Target, a DUF6457 domain-containing protein from Actinomycetes: MAKSSNPAVEAEKMRRMGEWLDAVVAELGLAPEVLEQVRTPMLDMIAEVAHGPSRPGAPLTAMLVGLVSDPGDVDAILARVARIRELAAGWPQDG

Starting antibody Fv, with heavy (H:) and light (L:) chain residues numbered sequentially and target residues left unprefixed: VH: EVQLQQFGAELVKPGASVKISCKASGYTKTFFAIDWVKQSHGKSLEWIGDIYPRDDIAVYNQKFKGKATLTVDKSSSTAYMELRSLTSEDTAIYYCARLRPGQKPHWGQGTSVTVSS VL: DIVMTQSPSSLSVSAGEKVTMSCKSSQSGKYKKIVKNIPAWYQQKPGQPPKLLISGVSKRESGVPDRFTGSGSGTDFTLTISSVQAEDLAVYYCQNHYLETITFGAGTKLELK

Co-folded model of the target and the binder:
């Protein structure tokens, strides 16, 4: 997620994201508690991947983290997020 | 290059606790995750768990939940493992390591823990 | 929960002989179509921490002699030493990563006759 210097713009972006995700959760018939627990770590991971290894790879990375999780297994998701953030932090940077 | 420093030997009594340390150096960025591995004399290696300091998360092998507690002091780049309620079955060498798939592993020299009455 | 079973537990050989040791994983859990067994092989000499020889089933690590070969697929994996040398005397462990966890085999001890 790109940072903004204007707090009002950032607050509006987060509000719009919340409205969208509420709609997605409703459309898929999901309980919202898992998303609430993983949201911030997942967004941090996505930003680090997008700003480091690969911007277009970031959404797919998030999908892969969730691919092998049992439904509602927050601990597993958070562990995988931590592993990917480590991988991204150590990824060679092109000069 | 990453280096993991462990020291010495601990002689402890049954029922006590011990806290062993692992000092990391050589990182180009902030302190990263550390794995812990147990090796009893004449027996195989057992992964205890790892700790992710950036995320404030420890992941444990189920066998060691309740036995081991992993912590980190980020300011000194030192990882710790505390073993509680020690019995003779806890007598072993304990390694800290960095075990990341697809990357060169790094191992400390191990800390010997002996539990005797 | 993946169990790694190594065999034999020990080998006694003469220098120059070819040796093969086996590592078998238990059949993987509910994600077997997505998560693959890709074990690594470690060498451990007395008084030293383990040293990685082979990763990703067959990828020899830098500095590891050509006489070490890893192979296998599915649940059955082998480490072969084509011509054993004195410095190869050690215990060899296979290691698997399954999702968040790491599992080691019990080891194969290589000794000289």
């Amino acid at each position: 997620m790109a940072k903004s210097s204007n707090p009002a713009v950032e607050a509006e972006k987060m509000r719009r994201m919340g409205e969208w995700l509420d709609a997605v959760v409703a459309e898929l018939g999901l309980a919202p508690e898992v998303l609430e627990q993983v949201r911030t770590p997942m967004l941090d991971m996505i930003a680090e991947v997008a700003h480091g290894p690969s911007r277009p790879g970031a959404p797919l990375t998030a999908m892969l983290v969730g691919l092998v999780s049992d439904p509602g297994d927050v601990d597993a998701i958070l562990a995988r997020v931590a592993r990917i953030r480590e991988l991204a932090a150590g990824w060679p940077q092109d000069g | 290059e990453v280096q993991l420093q462990q020291f010495g030997a601990e002689l402890v009594k049954p029922g006590a606790s011990v806290k062993i340390s692992c000092k990391a150096s050589g990182y180009t960025k902030t302190f990263f995750a550390i794995d812990w591995v147990k090796q009893s004399h004449g027996k195989s290696l057992e992964w205890i768990g790892d700790i992710y300091p950036r995320d404030d998360i420890a992941v444990y092998n189920q066998k060691f939940k309740g036995k081991a507690t992993l912590t980190v002091d980020k300011s000194s780049s030192t990882a710790y493992m505390e073993l509680r309620s020690l019995t003779s079955e806890d007598t072993a060498i304990y390694y800290c390591a960095r075990l990341r798939p697809g990357q060169k592993p790094h191992w400390g020299q191990g800390t010997s823990v002996t539990v005797s009455s | 929960d993946i169990v790694m079973t190594q065999s034999p537990s020990s080998l006694s050989v003469s220098a120059g002989e070819k040796v093969t040791m086996s590592c078998k994983s238990s059949q993987s859990g509910k994600y077997k179509k997505i998560v693959k067994n890709i074990p690594a092989w470690y060498q451990q000499k007395p008084g030293q921490p383990p040293k990685l020889l082979i990763s990703g089933v067959s990828k020899r690590e830098s500095g590891v002699p050509d006489r070490f070969t890893g192979s296998g697929s599915g649940t059955d994996f082998t480490l072969t030493i084509s011509s054993v040398q004195a410095e190869d005397l050690a215990v060899y462990y296979c290691q698997n990563h399954y999702l968040e966890t790491i599992t080691f085999g019990a080891g194969t001890k290589l000794e000289l006759k």

Every structure here is computed rather than measured, and each reported effect rests on a model's score for the predicted interface.

Q: What happens with tyrosine in place of L:Lys30 in CDR-L1 and aspartate in place of L:Glu100 in CDR-L3?

A: Predicted affinity is essentially unchanged, so the starting design stays. L:Tyr30 gives up the lysine's salt bridge to the target's Asp70 and finds no steady partner. The shorter L:Asp100 keeps its bridge to Arg80 and also pairs with Arg83. Loss and gain may cancel.

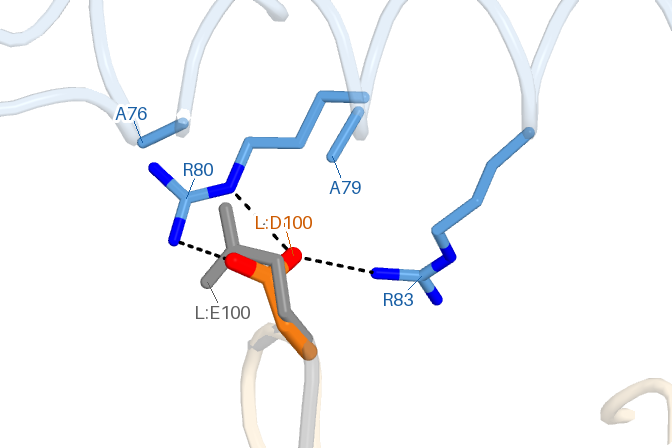
Aspartate in place of L:Glu100 near Arg80 and Arg83, with the old side chain gray, the new one orange and target residues blue. Each close-up shows one of several predicted models, with close polar atoms joined by dashes; a bond that most other predictions lack is treated as absent in the text.

Q: What if aspartate in place of L:Glu100 comes with serine in place of H:Ala33 in CDR-H1?

A: This variant is predicted to bind more tightly and becomes the best design so far. H:Ala33 hydrogen-bonds to Glu86 only through its backbone; serine keeps that bond and adds a hydroxyl suited to the carboxylate. L:Asp100 again engages Arg80 and Arg83. Either edit or both may be responsible, and both are carried forward.

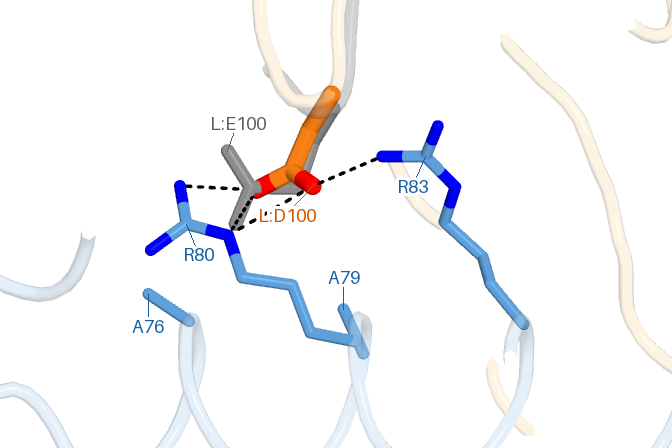
Aspartate in place of L:Glu100, with Ala76, Ala79, Arg80 and Arg83.

Q: How does the design respond to alanine in place of H:Asp55 in CDR-H2 and leucine in place of L:Lys30?

A: It is expected to be a much weaker binder. H:Asp55 rests against Ala82 and pairs with Arg85, whereas alanine only grazes Ala82. L:Leu30 loses the bridge to Asp70, though L:Lys32 takes it over. That leaves the missing Arg85 bridge as the likelier cause.

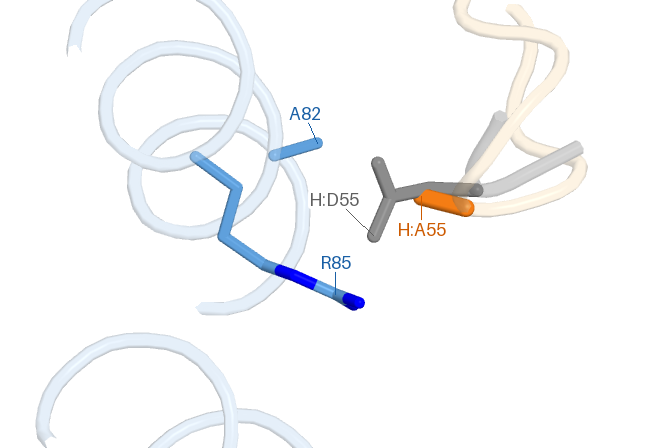
Alanine in place of H:Asp55, beside Ala82 and Arg85.

Q: What follows from tryptophan in place of H:Tyr52 in CDR-H2 and methionine in place of L:Ile34 in CDR-L1?

A: Predicted affinity decreases. Tryptophan covers Ala82, Arg83 and Glu86 as tyrosine does, and methionine still touches Leu67. Elsewhere, H:Phe32 loses contact with Glu86 and L:Asp100 no longer lies snugly against Arg80. The larger ring may unsettle its neighbors, but the contacts offer no clear explanation.

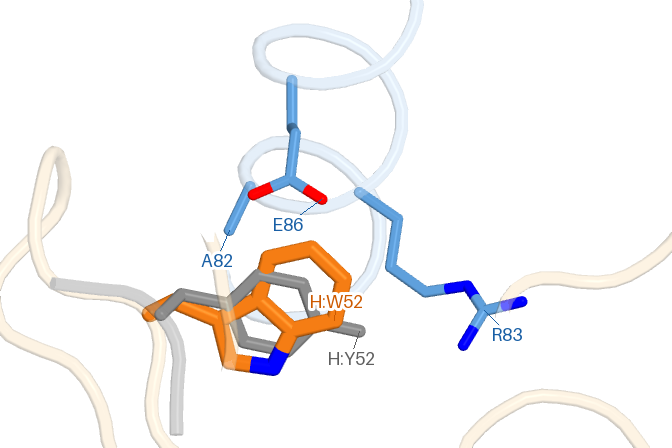
Tryptophan in place of H:Tyr52, with Ala82, Arg83 and Glu86.

Q: How does a variant fare with tyrosine in place of H:Phe32 in CDR-H1, serine in place of H:Tyr52 and lysine in place of H:Arg54 in CDR-H2?

A: It is disfavored by the calculation. H:Tyr32 keeps Glu86 but lets go of Ala89 and Gly90, and the small H:Ser52 touches only Arg83. H:Lys54 loses the arginine's salt bridge to Glu48 while remaining near the like-charged Arg85. Reduced packing and poorer charge pairing could both contribute.

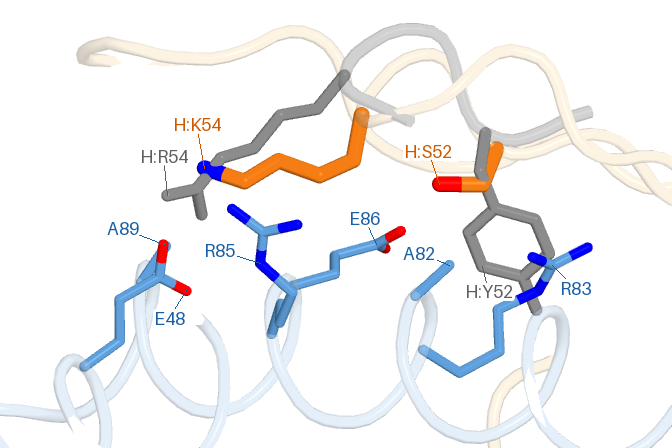
Lysine in place of H:Arg54 and serine in place of H:Tyr52, with Glu48, Ala82, Arg83, Arg85 and Glu86.

Q: What about serine in place of H:Arg54 with, in CDR-L1, phenylalanine in place of L:Tyr31 and isoleucine in place of L:Val35?

A: The variant is predicted to bind more weakly. Serine escapes the repulsion from Arg85 but forfeits the Glu48 bridge. L:Phe31 lies against Val68 and Ser69 without the tyrosine's hydrogen bonds to Val68 and Asp70, and L:Ile35 loses a faint contact with Val68. The Glu48 bridge is one plausible cause, though no edit is isolated.

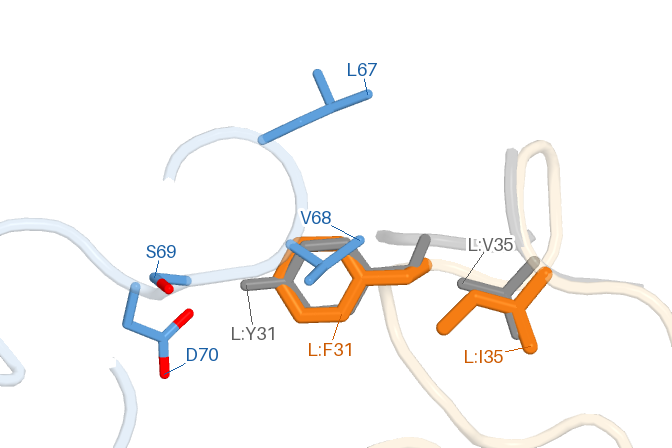
Phenylalanine in place of L:Tyr31 and isoleucine in place of L:Val35, near Leu67, Val68, Ser69 and Asp70.

Q: What is the effect of phenylalanine in place of H:Arg54 and asparagine in place of H:Arg98 in CDR-H3?

A: The variant is far inferior by the score, and the model cannot place it on the target with confidence. The arginines pair with Glu48 and Glu86, respectively, and neutral replacements cannot form such salt bridges. That probably matters, but the new contacts cannot be read reliably.

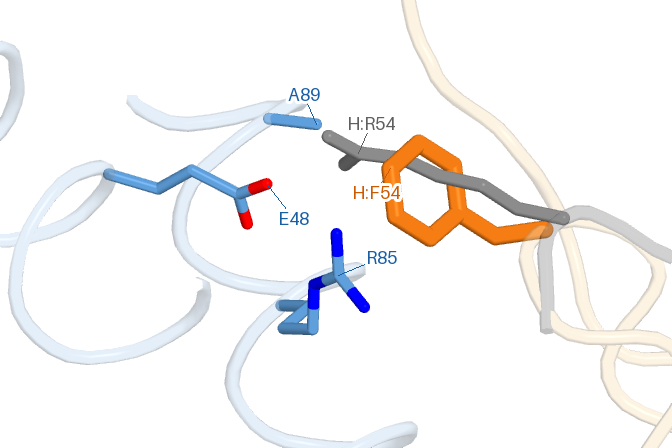
Phenylalanine in place of H:Arg54, with Glu48, Arg85 and Ala89.

Q: What comes of glutamate in place of H:Asp55 and tyrosine in place of H:Gly102 in CDR-H3?

A: Predicted affinity increases, and both edits join the best design so far. H:Glu55 keeps the Ala82 contact and the Arg85 bridge, and H:Arg54 now also leans on Arg85. Neither glycine nor tyrosine at H:102 touches the target steadily. The longer acid may fit better, or the tyrosine may shape its loop; the contacts do not settle it.

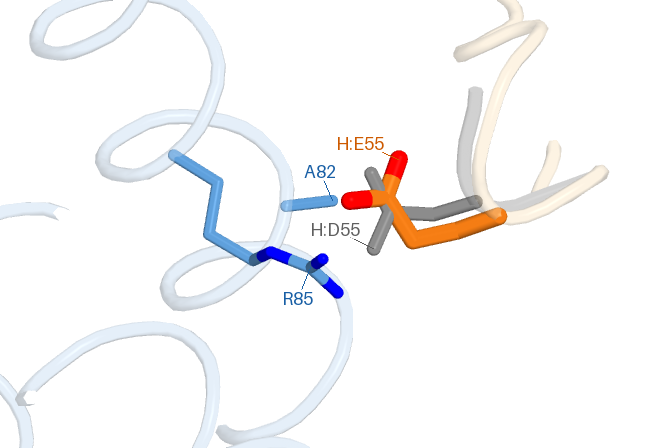
Glutamate in place of H:Asp55, beside Ala82 and Arg85.

Q: Where do leucine in place of H:Ser33 and leucine in place of H:Glu55 leave the design?

A: It is predicted to bind much more weakly. H:Leu33 touches Glu86 without the serine's hydrogen bonds, and H:Leu55 touches Ala82 and Arg85 without a salt bridge. H:Ile57 also comes away from Leu78. Hydrocarbon appears to be a poor substitute for polar partners at these charged target residues.

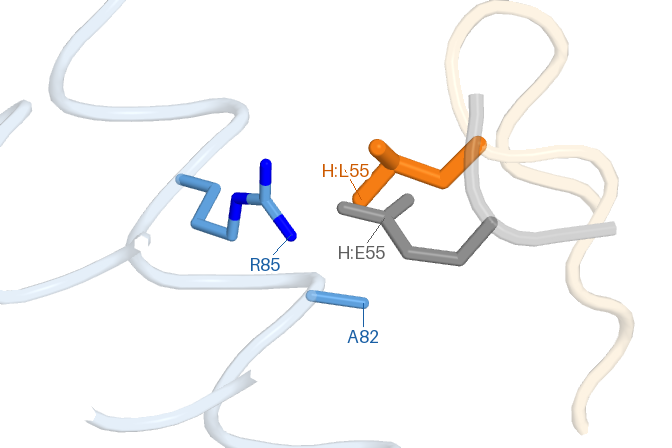
Leucine in place of H:Glu55, beside Ala82 and Arg85.

Q: What results from glutamate in place of H:Tyr52, serine in place of L:Lys30 and phenylalanine in place of L:Tyr31?

A: A weaker binder is expected. H:Glu52 keeps only the Ala82 packing and brings negative charge close to Glu86. L:Ser30 and L:Phe31 drop their polar bonds to Asp70, though the ring still touches Val68. Trading a broad aromatic contact for repulsion at H:52 is a plausible cost, but it cannot be separated from the light-chain edits.

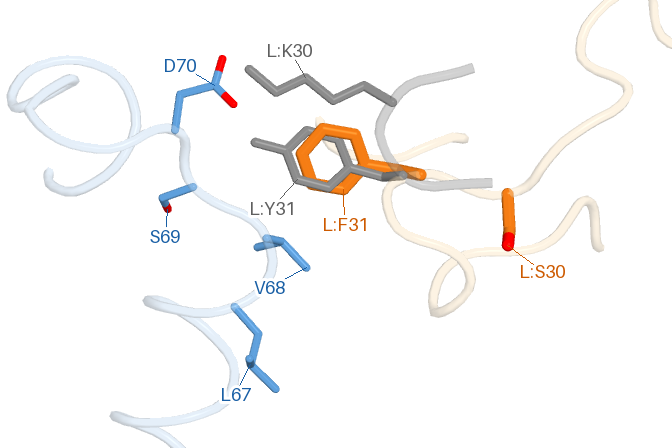
Phenylalanine in place of L:Tyr31 and serine in place of L:Lys30, near Val68, Ser69 and Asp70.

Q: What do proline in place of L:Ile34 and proline in place of L:Leu99 in CDR-L3 do?

A: Predicted affinity falls. Neither proline keeps a steady contact. L:Ile34 had touched Leu67, while L:Leu99 had rested on Val68 and hydrogen-bonded to Arg83 through its backbone. Proline restricts backbone shape, which may explain these losses and why L:Lys30 and L:Tyr31 also loosen their hold around Asp70.

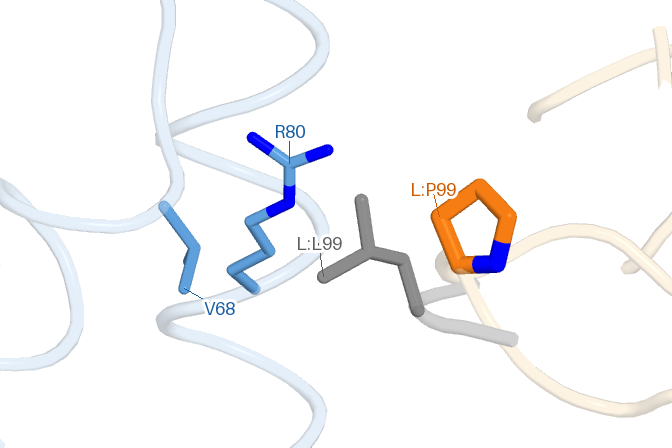
Proline in place of L:Leu99, near Val68 and Arg80.

Q: And if proline in place of L:Ile34 is paired with arginine in place of H:Ser33?

A: The calculation strongly disfavors this variant. H:Arg33 gains a salt bridge to Glu86 but brings positive charge near Arg83, and H:Tyr52 loses its Glu86 contact. L:Pro34 only brushes Leu67. A long, positive side chain may fit badly between these opposite target charges, though the proline could share the blame.

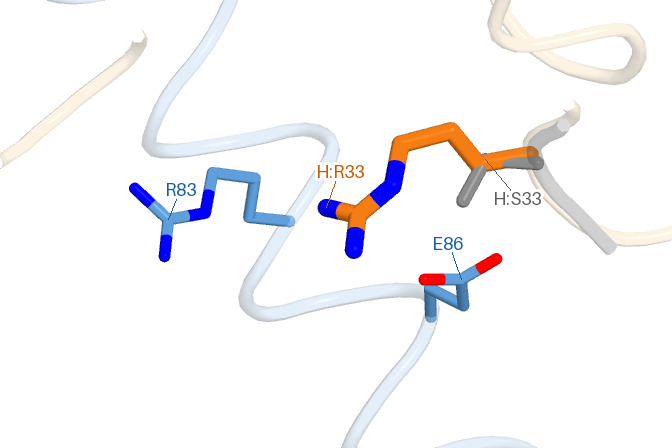
Arginine in place of H:Ser33, with Arg83 and Glu86.

Q: What happens with isoleucine in place of H:Asp50 in CDR-H2, valine in place of L:Tyr31 and glycine in place of L:Ile34?

A: The variant is expected to be a stronger binder, and all three edits enter the best design so far. None of the new residues touches the target steadily, nor did H:Asp50. The tyrosine's contacts with Val68 and Asp70 vanish, as does L:Ile34's with Leu67. Instead, L:Lys32 settles against Val68 and takes over the Asp70 bridge from L:Lys30, while H:Ile57 gains Ala79. Smaller residues may let CDR-L1 rearrange, but the contacts explain the gain only partly.

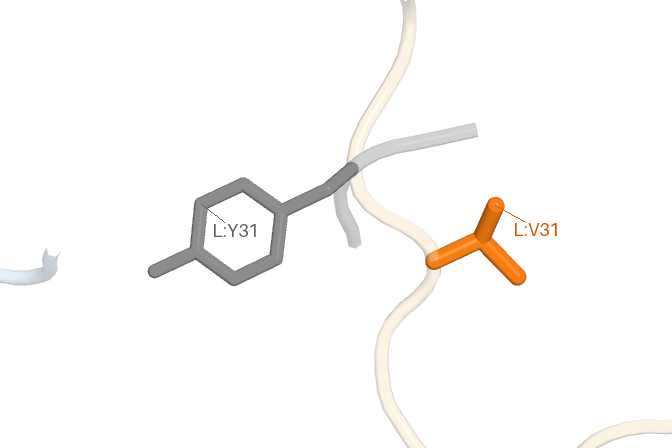
Valine in place of L:Tyr31, with the old binder laid onto the new pose and no target residue close enough to draw.

Q: How does the design take isoleucine in place of H:Tyr52 and valine in place of L:Asp100?

A: Predicted affinity decreases sharply, and no trustworthy binding arrangement emerges. The edits remove the ring lying over Ala82, Arg83 and Glu86 and the acid pairing with Arg80 and Arg83. Both of Arg83's side-chain partners go at once, a likely reason, although the new contacts are uncertain.

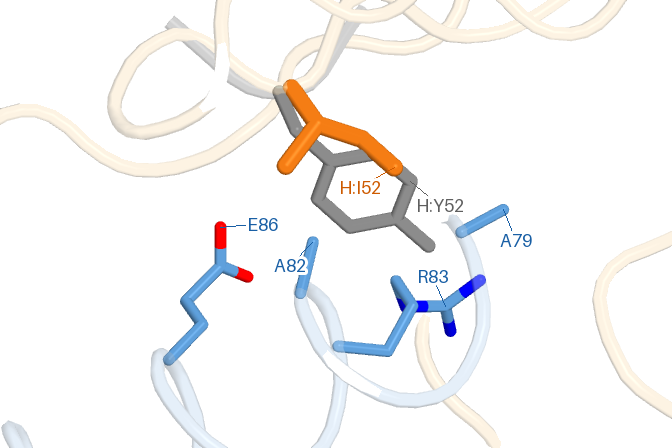
Isoleucine in place of H:Tyr52, with Ala79, Ala82, Arg83 and Glu86.

Q: What about lysine in place of H:Phe32 and phenylalanine in place of H:Ile57 in CDR-H2?

A: This variant is inferior by the score. H:Lys32 touches Glu86 as the ring did, but forms no salt bridge despite its charge. H:Phe57 keeps Leu78 and Ala79 and extends to Asp75. No contact is lost, so the contacts leave the decline unexplained.

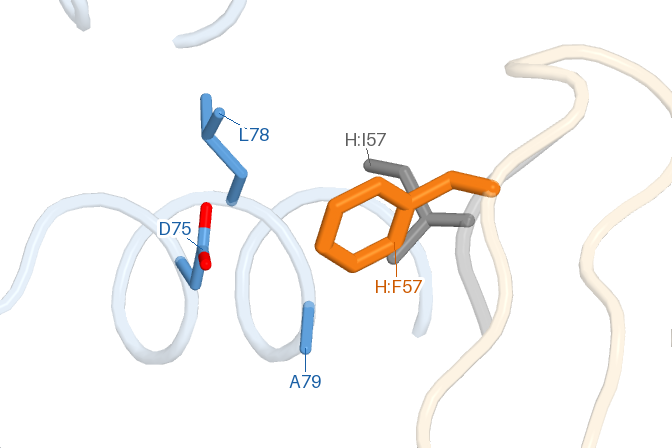
Phenylalanine in place of H:Ile57, with Asp75, Leu78 and Ala79.

Q: What follows from aspartate in place of L:Leu99 and glutamate in place of L:Asp100?

A: The design is predicted to bind more weakly. L:Asp99 gains a bridge to Arg80 and keeps the backbone bond to Arg83, but abandons Val68, as does L:Lys32. L:Glu100 pairs with Arg80 alone. Extra charge at Arg80 seems not to repay the lost hydrophobic contact and Arg83 bridge.

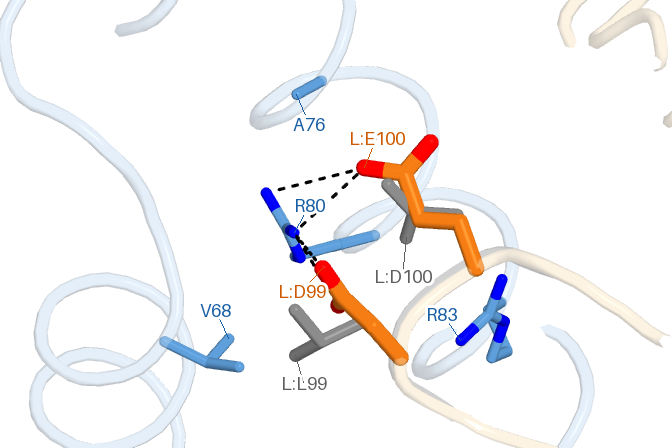
Glutamate in place of L:Asp100 and aspartate in place of L:Leu99, with Val68, Arg80 and Arg83.

Q: How does a variant with proline in place of H:Arg54 and tryptophan in place of L:Leu99 compare?

A: It is expected to be a far weaker binder. H:Pro54 loses both the Glu48 bridge and the contact with Arg85. L:Trp99 keeps the leucine's interactions and adds Arg80, but L:Lys32 leaves Val68 and L:Asp100 loses its packing against Arg80. The missing arginine, a stiffened loop and crowding by tryptophan are all possible causes.

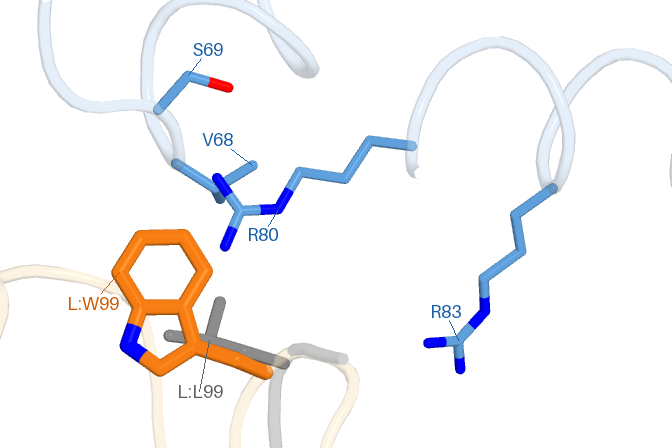
Tryptophan in place of L:Leu99, with Val68, Ser69, Arg80 and Arg83.

Q: What is the result of glutamate in place of L:Leu99 and arginine in place of L:Asp100?

A: Predicted affinity drops steeply. L:Glu99, like aspartate, trades Val68 for a bridge to Arg80. L:Arg100 touches Ala76, but loses the bridges to Arg80 and Arg83 and sets its positive charge beside Arg80. This reversal probably explains why the decline is larger than with acids at both positions.

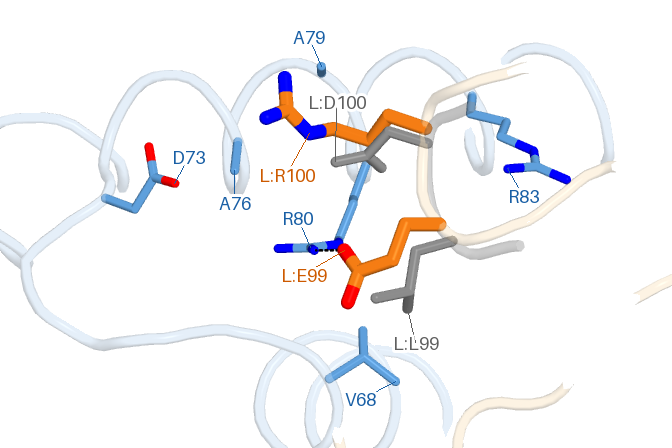
Arginine in place of L:Asp100 and glutamate in place of L:Leu99, with Val68, Ala76, Arg80 and Arg83.

Q: Which design is best overall?

A: It is the one carrying H:Ser33, H:Ile50, H:Glu55, H:Tyr102, L:Val31, L:Gly34 and L:Asp100. It is predicted to bind much more tightly than the starting design, and its interface is modelled with confidence.

Its sequence is: VH: EVQLQQFGAELVKPGASVKISCKASGYTKTFFSIDWVKQSHGKSLEWIGIIYPREDIAVYNQKFKGKATLTVDKSSSTAYMELRSLTSEDTAIYYCARLRPYQKPHWGQGTSVTVSS VL: DIVMTQSPSSLSVSAGEKVTMSCKSSQSGKVKKGVKNIPAWYQQKPGQPPKLLISGVSKRESGVPDRFTGSGSGTDFTLTISSVQAEDLAVYYCQNHYLDTITFGAGTKLELK

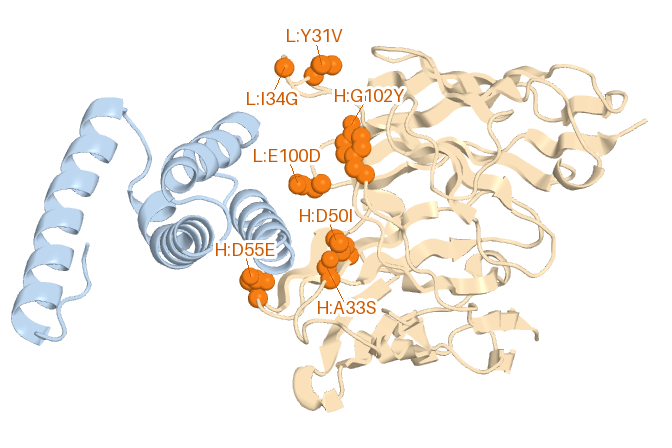
The whole final complex, with the target pale blue, the binder pale orange and side chains that differ from the start as orange spheres.

Q: What does this target want from a binder?

A: The predictions favor matching the charges along the target's helix from Leu78 to Glu86, although edits always came in groups and each preference is an inference. Arg80 and Arg83 suit a short acid at L:100, and Arg85 an acid at H:55, glutamate in the best design. Glu86 suits a small hydrogen-bonding serine at H:33 and arginine at H:98. Nearby Glu48 suits arginine at H:54, even with Arg85 close by.

For packing, the predictions favor tyrosine at H:52 over Ala82, Arg83 and Glu86, phenylalanine at H:32 against Glu86, isoleucine at H:57 on Leu78 and Ala79, and leucine at L:99 on Val68. The loop residue Asp70 accepts a lysine from more than one CDR-L1 position, and the contacts of L:Tyr31 and L:Ile34 appear dispensable.

The calculations argue against neutralizing H:55, neutralizing or reversing the charge at L:100, putting bulk at H:33, replacing H:Tyr52 or H:Arg54, and introducing proline into the contacting loops. They also caution against adding a salt bridge that brings a like charge with it or costs an existing hydrophobic contact.